Client: My target is a thioesterase domain-containing protein from Actinomycetes: MVATMPVSGNTQLQHMLHGGASAVLAESLGSLGAALHAGEGRIAVGVDINATHHLPVRSGTVTGVATALHLGGTTASYEVVITDEAGRRVCTARITCAIHGRRKRG

My starting design is a 76-residue minibinder: MSFEEVKKITLEFFKKVDPNIVKVLEELGIGPLLIVAKKSKDGKDYPKLAAHFAPKDISEEELKKALEEVKKILNQ

This is the structural model for those sequences.
């Protein structure tokens, strides 16, 4: 799956991608990776996120790449790098999720 | 797979992972996004994912271009 966030047409009053928005995108991509690793019948819950914002994004779309740092039975960690259209690094993040079995209801 | 199916699957998956991200994407005017996951050899793990964040009203042609970009990234 690929997602592109338009900055120029959807930039709020700040005229750039907010640092919070970059962190949310990075967390979501890393959490998606952890959820895919956990598979059906389990859930991945974010327990730690660290994000560094290197550059503002003023226009165009962004691309995120999540690379696994650890894929275990109870935890999964991804590094996420978000780049702009010119390939410049705008955000570096690390997301760690705890993996839980689905609670039975009954 | 159709463009509408990709959008639906993407949103449903983000709702499972973080329901708040769907709200953020909607507020930023971003539709369901193209995220491609590379499977490990045994097919159980996803060592690498790439995401291209697109506008909500991305055309089928733009989606095809984004798919090729992401495939290229994953093969690096």
């Amino acid at each position: 799956m690929v997602a592109t966030m338009p900055v120029s047409g959807n930039t709020q009053l700040q005229h750039m991608l907010h640092g919070g928005a970059s962190a949310v995108l990075a967390e979501s991509l890393g959490s998606l990776g952890a959820a895919l690793h956990a598979g059906e019948g389990r859930i991945a819950v974010g327990v730690d996120i660290n994000a560094t914002h290197h550059l503002p994004v003023r226009s165009g779309t962004v691309t995120g790449v999540a690379t696994a740092l650890h894929l275990g039975g109870t935890t999964a960690s991804y590094e996420v790098v978000i780049t702009d259209e010119a390939g410049r690094r705008v955000c570096t993040a690390r997301i760690t999720c705890a993996i839980h079995g689905r609670r039975k209801r009954g | 797979m159709s463009f509408e199916e990709v959008k639906k699957i993407t949103l449903e998956f983000f709702k499972k992972v973080d329901p708040n991200i769907v709200k953020v994407l909607e507020e930023l005017g971003i539709g369901p996004l193209l995220i491609v996951a590379k499977k490990s050899k045994d097919g159980k793990d996803y060592p690498k994912l790439a995401a291209h964040f697109a506008p909500k009203d991305i055309s089928e042609e733009e989606l095809k271009k984004a798919l090729e970009e992401v495939k290229k990234i994953l093969n690096q």

How does it sit?

Consultant: The binder's third strand pairs with a target strand, with Leu49, Ala51 and Phe53 making backbone hydrogen bonds to target Ala66, Gly64 and Val62. Binder Phe13, Phe14, Val17 and Ile35 rest against the target helix carrying Ser28, Leu29, Leu32 and Leu36. All structures and outcomes here come from computation, with nothing measured in a lab.

Client: After Leu33→Ile/Leu34→Arg, does the binder hold the target more or less avidly?

Consultant: Apparently neither; predicted binding is about unchanged, so neither mutation is kept. These second-strand leucines only graze target Val2, Ala3 and Thr4, and their replacements make no lasting contact. The pose shifts, but the positions seem peripheral.

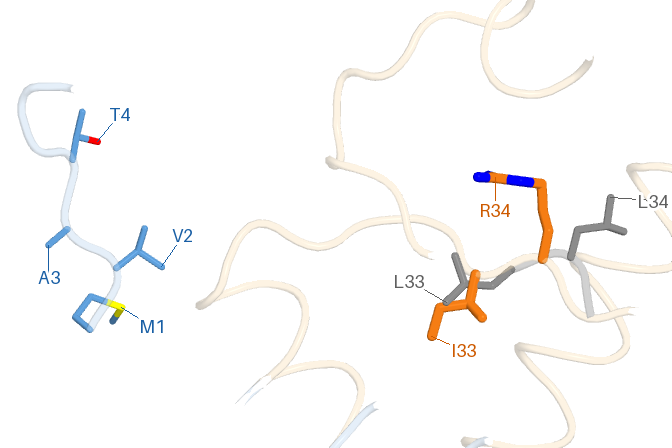
Leu33→Ile/Leu34→Arg beside target Met1 to Thr4, with old side chains gray, new ones orange and target residues blue. Each close-up shows one of several predicted models, with close polar atoms joined by dashes; the discussion ignores those that don't recur across predictions.

Client: I need something at least as good as the working design. Does Val70→Leu clear that bar?

Consultant: Yes, it is predicted to surpass it, and becomes the working design. In the third helix, Val70 lies against target Val2, whereas leucine just brushes target Thr63 in a shifted pose. Contacts with target Ser31 and Val24 are lost too, so the contacts don't explain the gain.

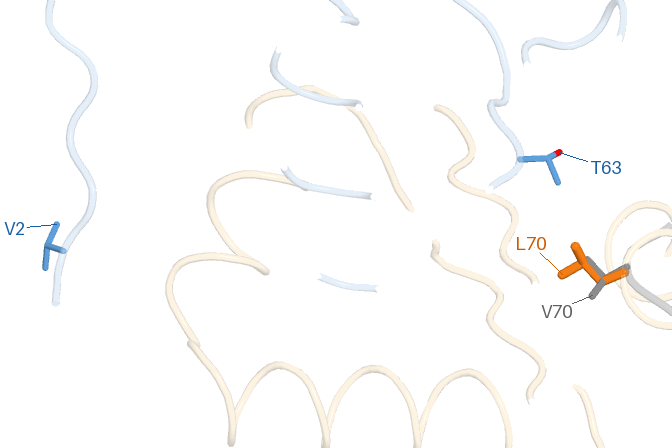
Val70→Leu with target Val2 and Thr63.

Client: Claim: Ile35→Gly/Pro47→Glu and the working design bind about equally. True or false?

Consultant: False; the variant is predicted to bind far worse, and cannot be placed reliably. Second-strand Ile35 normally covers target Leu29 and Leu32, while Pro47, in a loop, shares a backbone hydrogen bond with target Ala68. Glycine removes a hydrophobic side chain and glutamate may loosen the loop; either could be responsible.

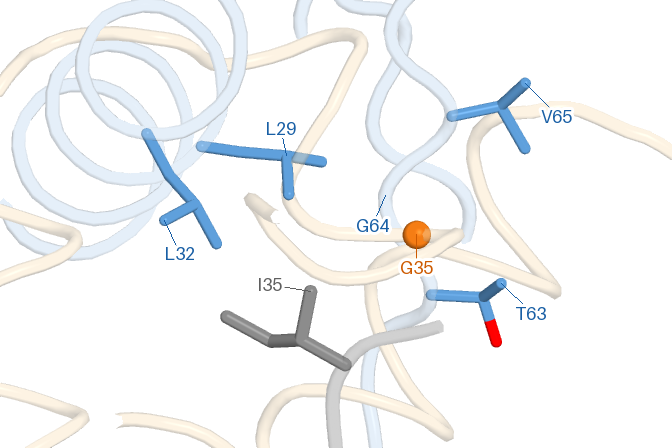
Ile35→Gly, laid onto the earlier pose, near target Leu29, Leu32 and Val65.

Client: Should I prioritize Phe13→Glu when choosing which binders to make?

Consultant: Yes; predicted binding rises sharply, and this becomes the working design. First-helix Phe13 rests on target Leu32, and glutamate gives up that contact. However, the pose shifts, bringing binder Ile9 onto target Leu32 and Leu36 and binder Val17 back onto target Ser31. The benefit plausibly comes from this reseating.

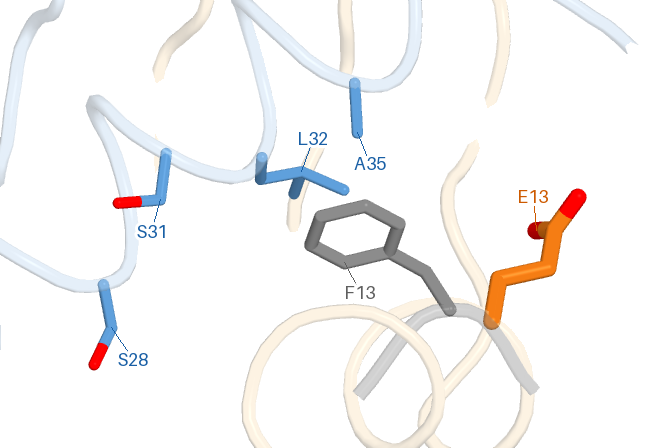
Phe13→Glu with target Ser28, Ser31, Leu32 and Ala35.

Client: Is Ile9→Lys expected to keep, gain or lose binding?

Consultant: Likely to lose it. Lysine abandons the loop residue's hold on target Leu32 and Leu36, probably because a charged side chain suits that greasy patch poorly. The pose moves, and binder Asp18 loses its hydrogen bond to target Ser28.

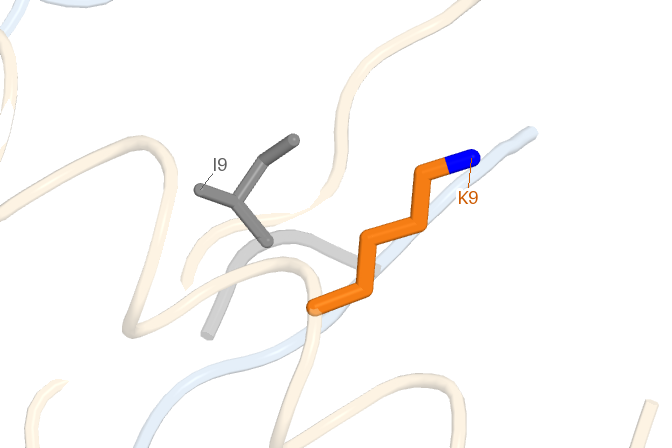
Ile9→Lys, with the old binder laid onto the new pose and no target residue near enough to draw.

Client: With Ile9→Lys/Leu67→Tyr, is binding more or less avid?

Consultant: Less avid, the prediction suggests. Lysine again leaves the two target leucines, and third-helix position 67 has no stable target contact as leucine or tyrosine. Nothing suggests that tyrosine compensates.

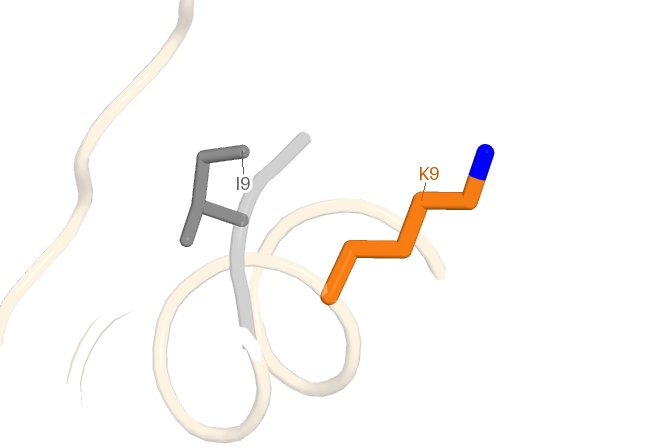
Ile9→Lys, with the old binder overlaid on the new pose and no target residue within drawing range.

Client: Does Pro32→Val/Asp45→Ser at least match the working design?

Consultant: Yes, it is predicted to exceed it, so both mutations join Leu70 and Glu13 in the working design. Binder position 32, on the second strand, stays off the target. Loop residue Asp45 hydrogen-bonds to target His37 and leans on target Leu71, while serine only skims both. These contacts don't account for the gain. Valine generally suits strands better than proline, but neither mutation can be credited separately.

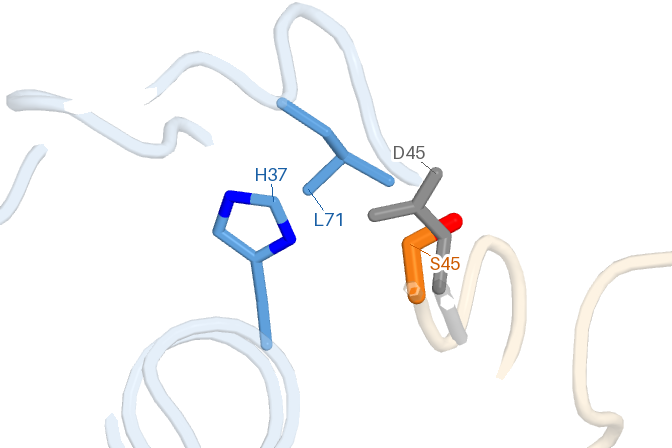
Asp45→Ser with target His37 and Leu71.

Client: True or false: Leu25→Phe/Pro47→Ile binds about as well as the working design?

Consultant: False; it is predicted to bind worse. In the binder's second helix, phenylalanine presses on the target's own Leu25, which the original leucine hardly reaches. Binder Ile47 keeps the backbone bond to target Ala68. The extra contact evidently isn't enough, and the pair leaves the cause open.

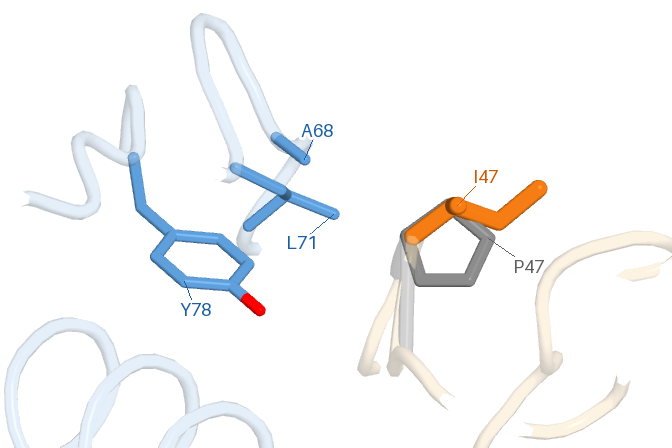
Pro47→Ile with target Ala68, Leu71 and Tyr78.

Client: On this working design, should I prioritize Ile9→Lys/Leu67→Tyr?

Consultant: No; predicted binding falls steeply. Lys9 forfeits target Leu32 and Leu36, and Tyr67 remains away from the target. Binder Glu13 and Leu49 pick up those leucines, but binder Ile35 loses target Leu32 and Leu49 loses target Tyr78. The substitute contacts seem a poor exchange.

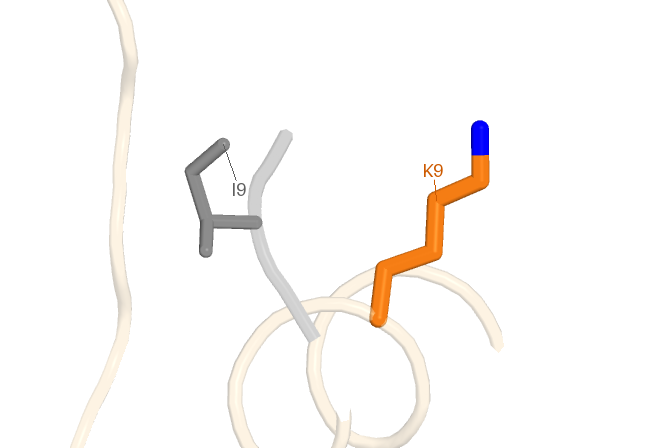
Ile9→Lys, with the old binder superposed on the new pose and no target residue close enough to show.

Client: Would Pro47→Ile alone be expected to keep, gain or lose binding?

Consultant: Likely to lose it. The backbone bond to target Ala68 survives, so proline's value may lie in stiffening the loop ahead of the pairing strand. Binder Asp18 also ends up near target Glu27, where like charges could repel.

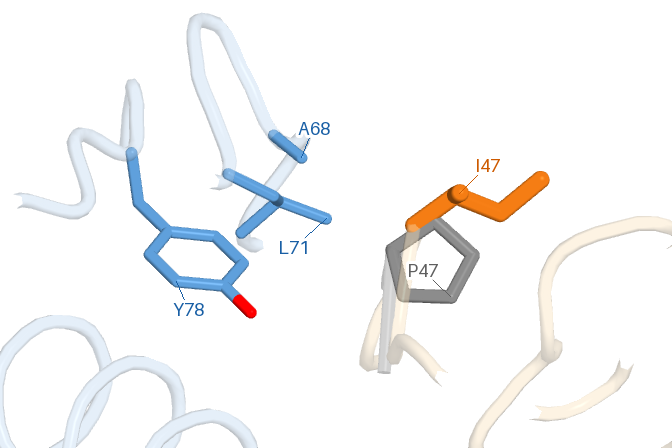
Pro47→Ile beside target Ala68, Leu71 and Tyr78.

Client: After Phe53→Ile, is the target bound more or less avidly?

Consultant: Far less avidly, by prediction. Phenylalanine nestles against target Leu25 and Val62 and pairs with the Val62 backbone. Isoleucine retains only Leu25, and as the pose shifts, the binder's second helix loses target Ala21 and Val24. A shorter side chain branching near the backbone seems a poor fit.

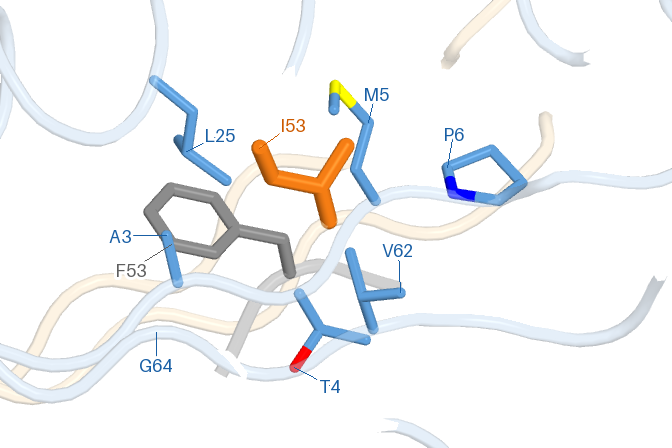
Phe53→Ile with target Met5, Leu25, Val62 and Gly64.

Client: Does Leu25→Phe by itself reach the working design's level?

Consultant: No, it is predicted to fall far short, with no dependable pose. The binder's leucine only grazes target Leu25, and a ring may be awkward to accommodate there. The contacts don't explain why it fares worse alone than with Pro47→Ile.

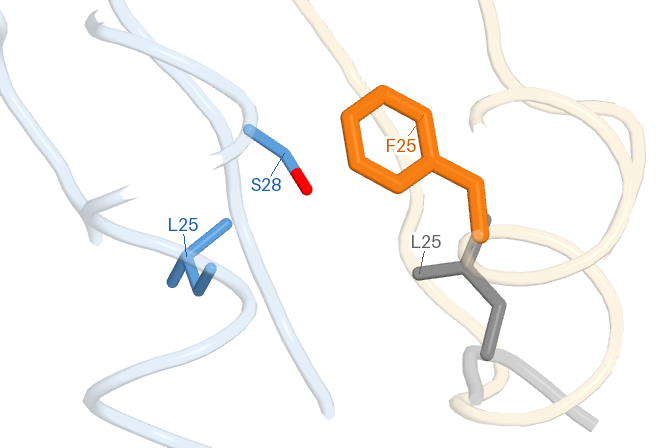
Binder Leu25→Phe with target Leu25 and Ser28.

Client: Claim: Phe53→Leu binds about as well as the working design. True or false?

Consultant: False; predicted binding is weaker, though less so than with isoleucine. Leucine preserves the contacts with target Leu25 and Val62, backbone bond included, and binder His52 adds a hydrogen bond to the Val62 backbone. Phenylalanine's larger ring probably fills the site better than either replacement.

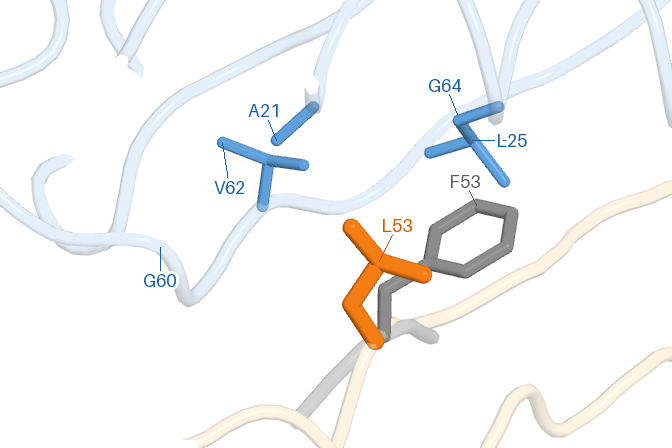
Phe53→Leu with target Ala21, Leu25 and Val62.

Client: Should Ile9→Glu be a priority?

Consultant: No; predicted binding drops. Like lysine, glutamate fails to stay on target Leu32 and Leu36. Since both charges lose, the patch appears to want a hydrophobic partner.

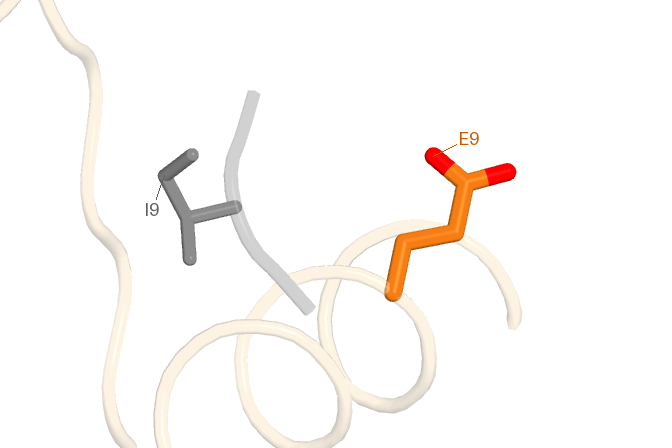
Ile9→Glu, with the old binder laid onto the new pose and no target residue near enough to appear.

Client: What is expected of Ile35→Val/Pro47→Ile: binding kept, gained or lost?

Consultant: Likely lost. Valine, one carbon shorter, scarcely reaches target Leu29 and Leu32, while Ile47 maintains the bond to target Ala68. Pro47→Ile already loses alone, so valine's share is uncertain.

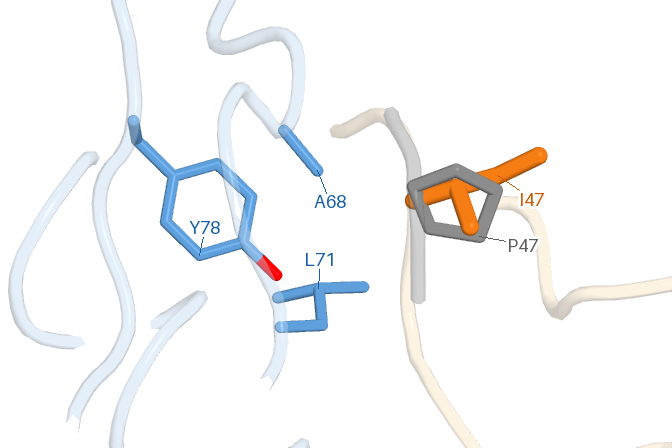
Pro47→Ile near target Ala68, Leu71 and Tyr78.

Client: Does Leu28→Ile make binding more or less avid?

Consultant: Less avid, in the model. This second-helix residue trades target Ala21 for target Met5, and the pose shifts. Despite some new contacts, binder Phe53 loses its backbone bond to target Val62, and the two chains' Val24 residues part. Moving the branch point may be enough to disturb the seating.

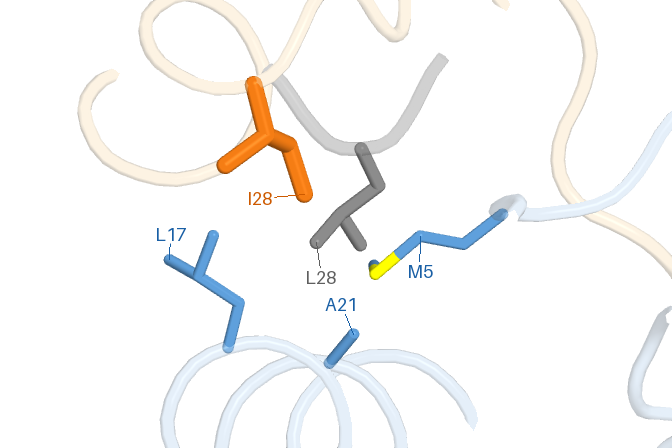
Leu28→Ile with target Met5, Leu17 and Ala21.

Client: Is Glu13→Gln at least as good as the working design?

Consultant: No, it is predicted to fall short. Both side chains only brush target Leu32, though binder Leu49 loses target Tyr78. With their sizes so similar, glutamate's charge may matter, but the contacts don't show how.

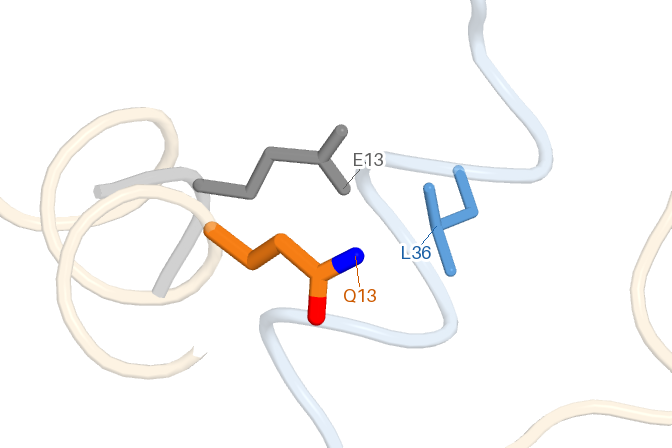
Glu13→Gln with target Leu36.

Client: True or false: Tyr46→Asp and the working design bind about equally?

Consultant: False; the variant is predicted to bind far worse. The loop's backbone hydrogen bond to target Tyr78 persists, but the ring's contact with target Leu36 disappears. Binder Leu49 also swaps target Tyr78 for Leu36. A small charged group apparently cannot replace the aromatic cover.

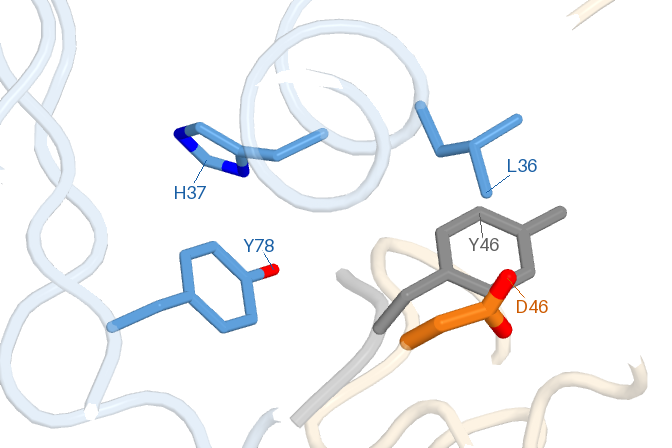
Tyr46→Asp with target Leu36, His37 and Tyr78.

Client: Should I put Pro47→Asn high on my list?

Consultant: No; predicted binding falls sharply. Where proline bonds to the backbone of target Ala68, the asparagine variant yields no trustworthy pose. With isoleucine also losing, this fits a need for proline's rigidity, though that remains an inference.

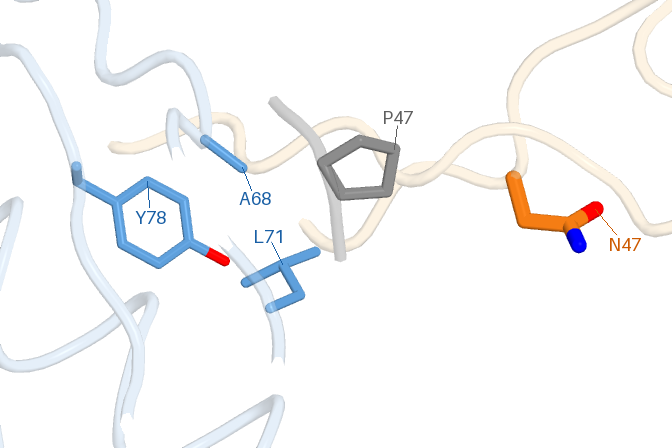
Pro47→Asn, laid onto the earlier pose, with target Ala68, Leu71 and Tyr78.

Client: Which design comes out best overall?

Consultant: The one carrying Phe13→Glu/Pro32→Val/Asp45→Ser/Val70→Leu, predicted to bind far better than the start, with a confidently modelled interface: MSFEEVKKITLEEFKKVDPNIVKVLEELGIGVLLIVAKKSKDGKSYPKLAAHFAPKDISEEELKKALEELKKILNQ

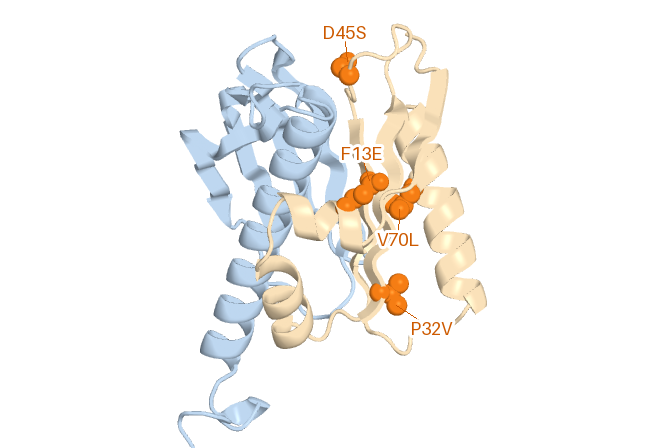
The whole final complex, target pale blue and binder pale orange, with side chains that differ from the start as orange spheres.

Client: What does this target want from a binder?

Consultant: The predictions favor a strand paired with target Val62, Gly64 and Ala66, entered through a loop with proline at binder position 47. Beside it, they favor hydrophobic cover for the target helix: binder Ile9 on Leu32 and Leu36, Tyr46 on Leu36, Phe53 on Leu25, and Leu28 on Ala21. Binder Phe14, Val17, Ile35 and Leu49 all meet target Leu32, although none is changed in isolation.

At the margins they favor Glu13 over phenylalanine or glutamine, Leu70 over valine, and Val32 with Ser45 as a pair. For the binder, they argue against charge at 9, aspartate at 46, replacing Pro47, smaller side chains at 53, phenylalanine at 25 and isoleucine at 28. Keeping the hydrophobic contacts and strand pairing seated together appears to matter more than simply adding contacts.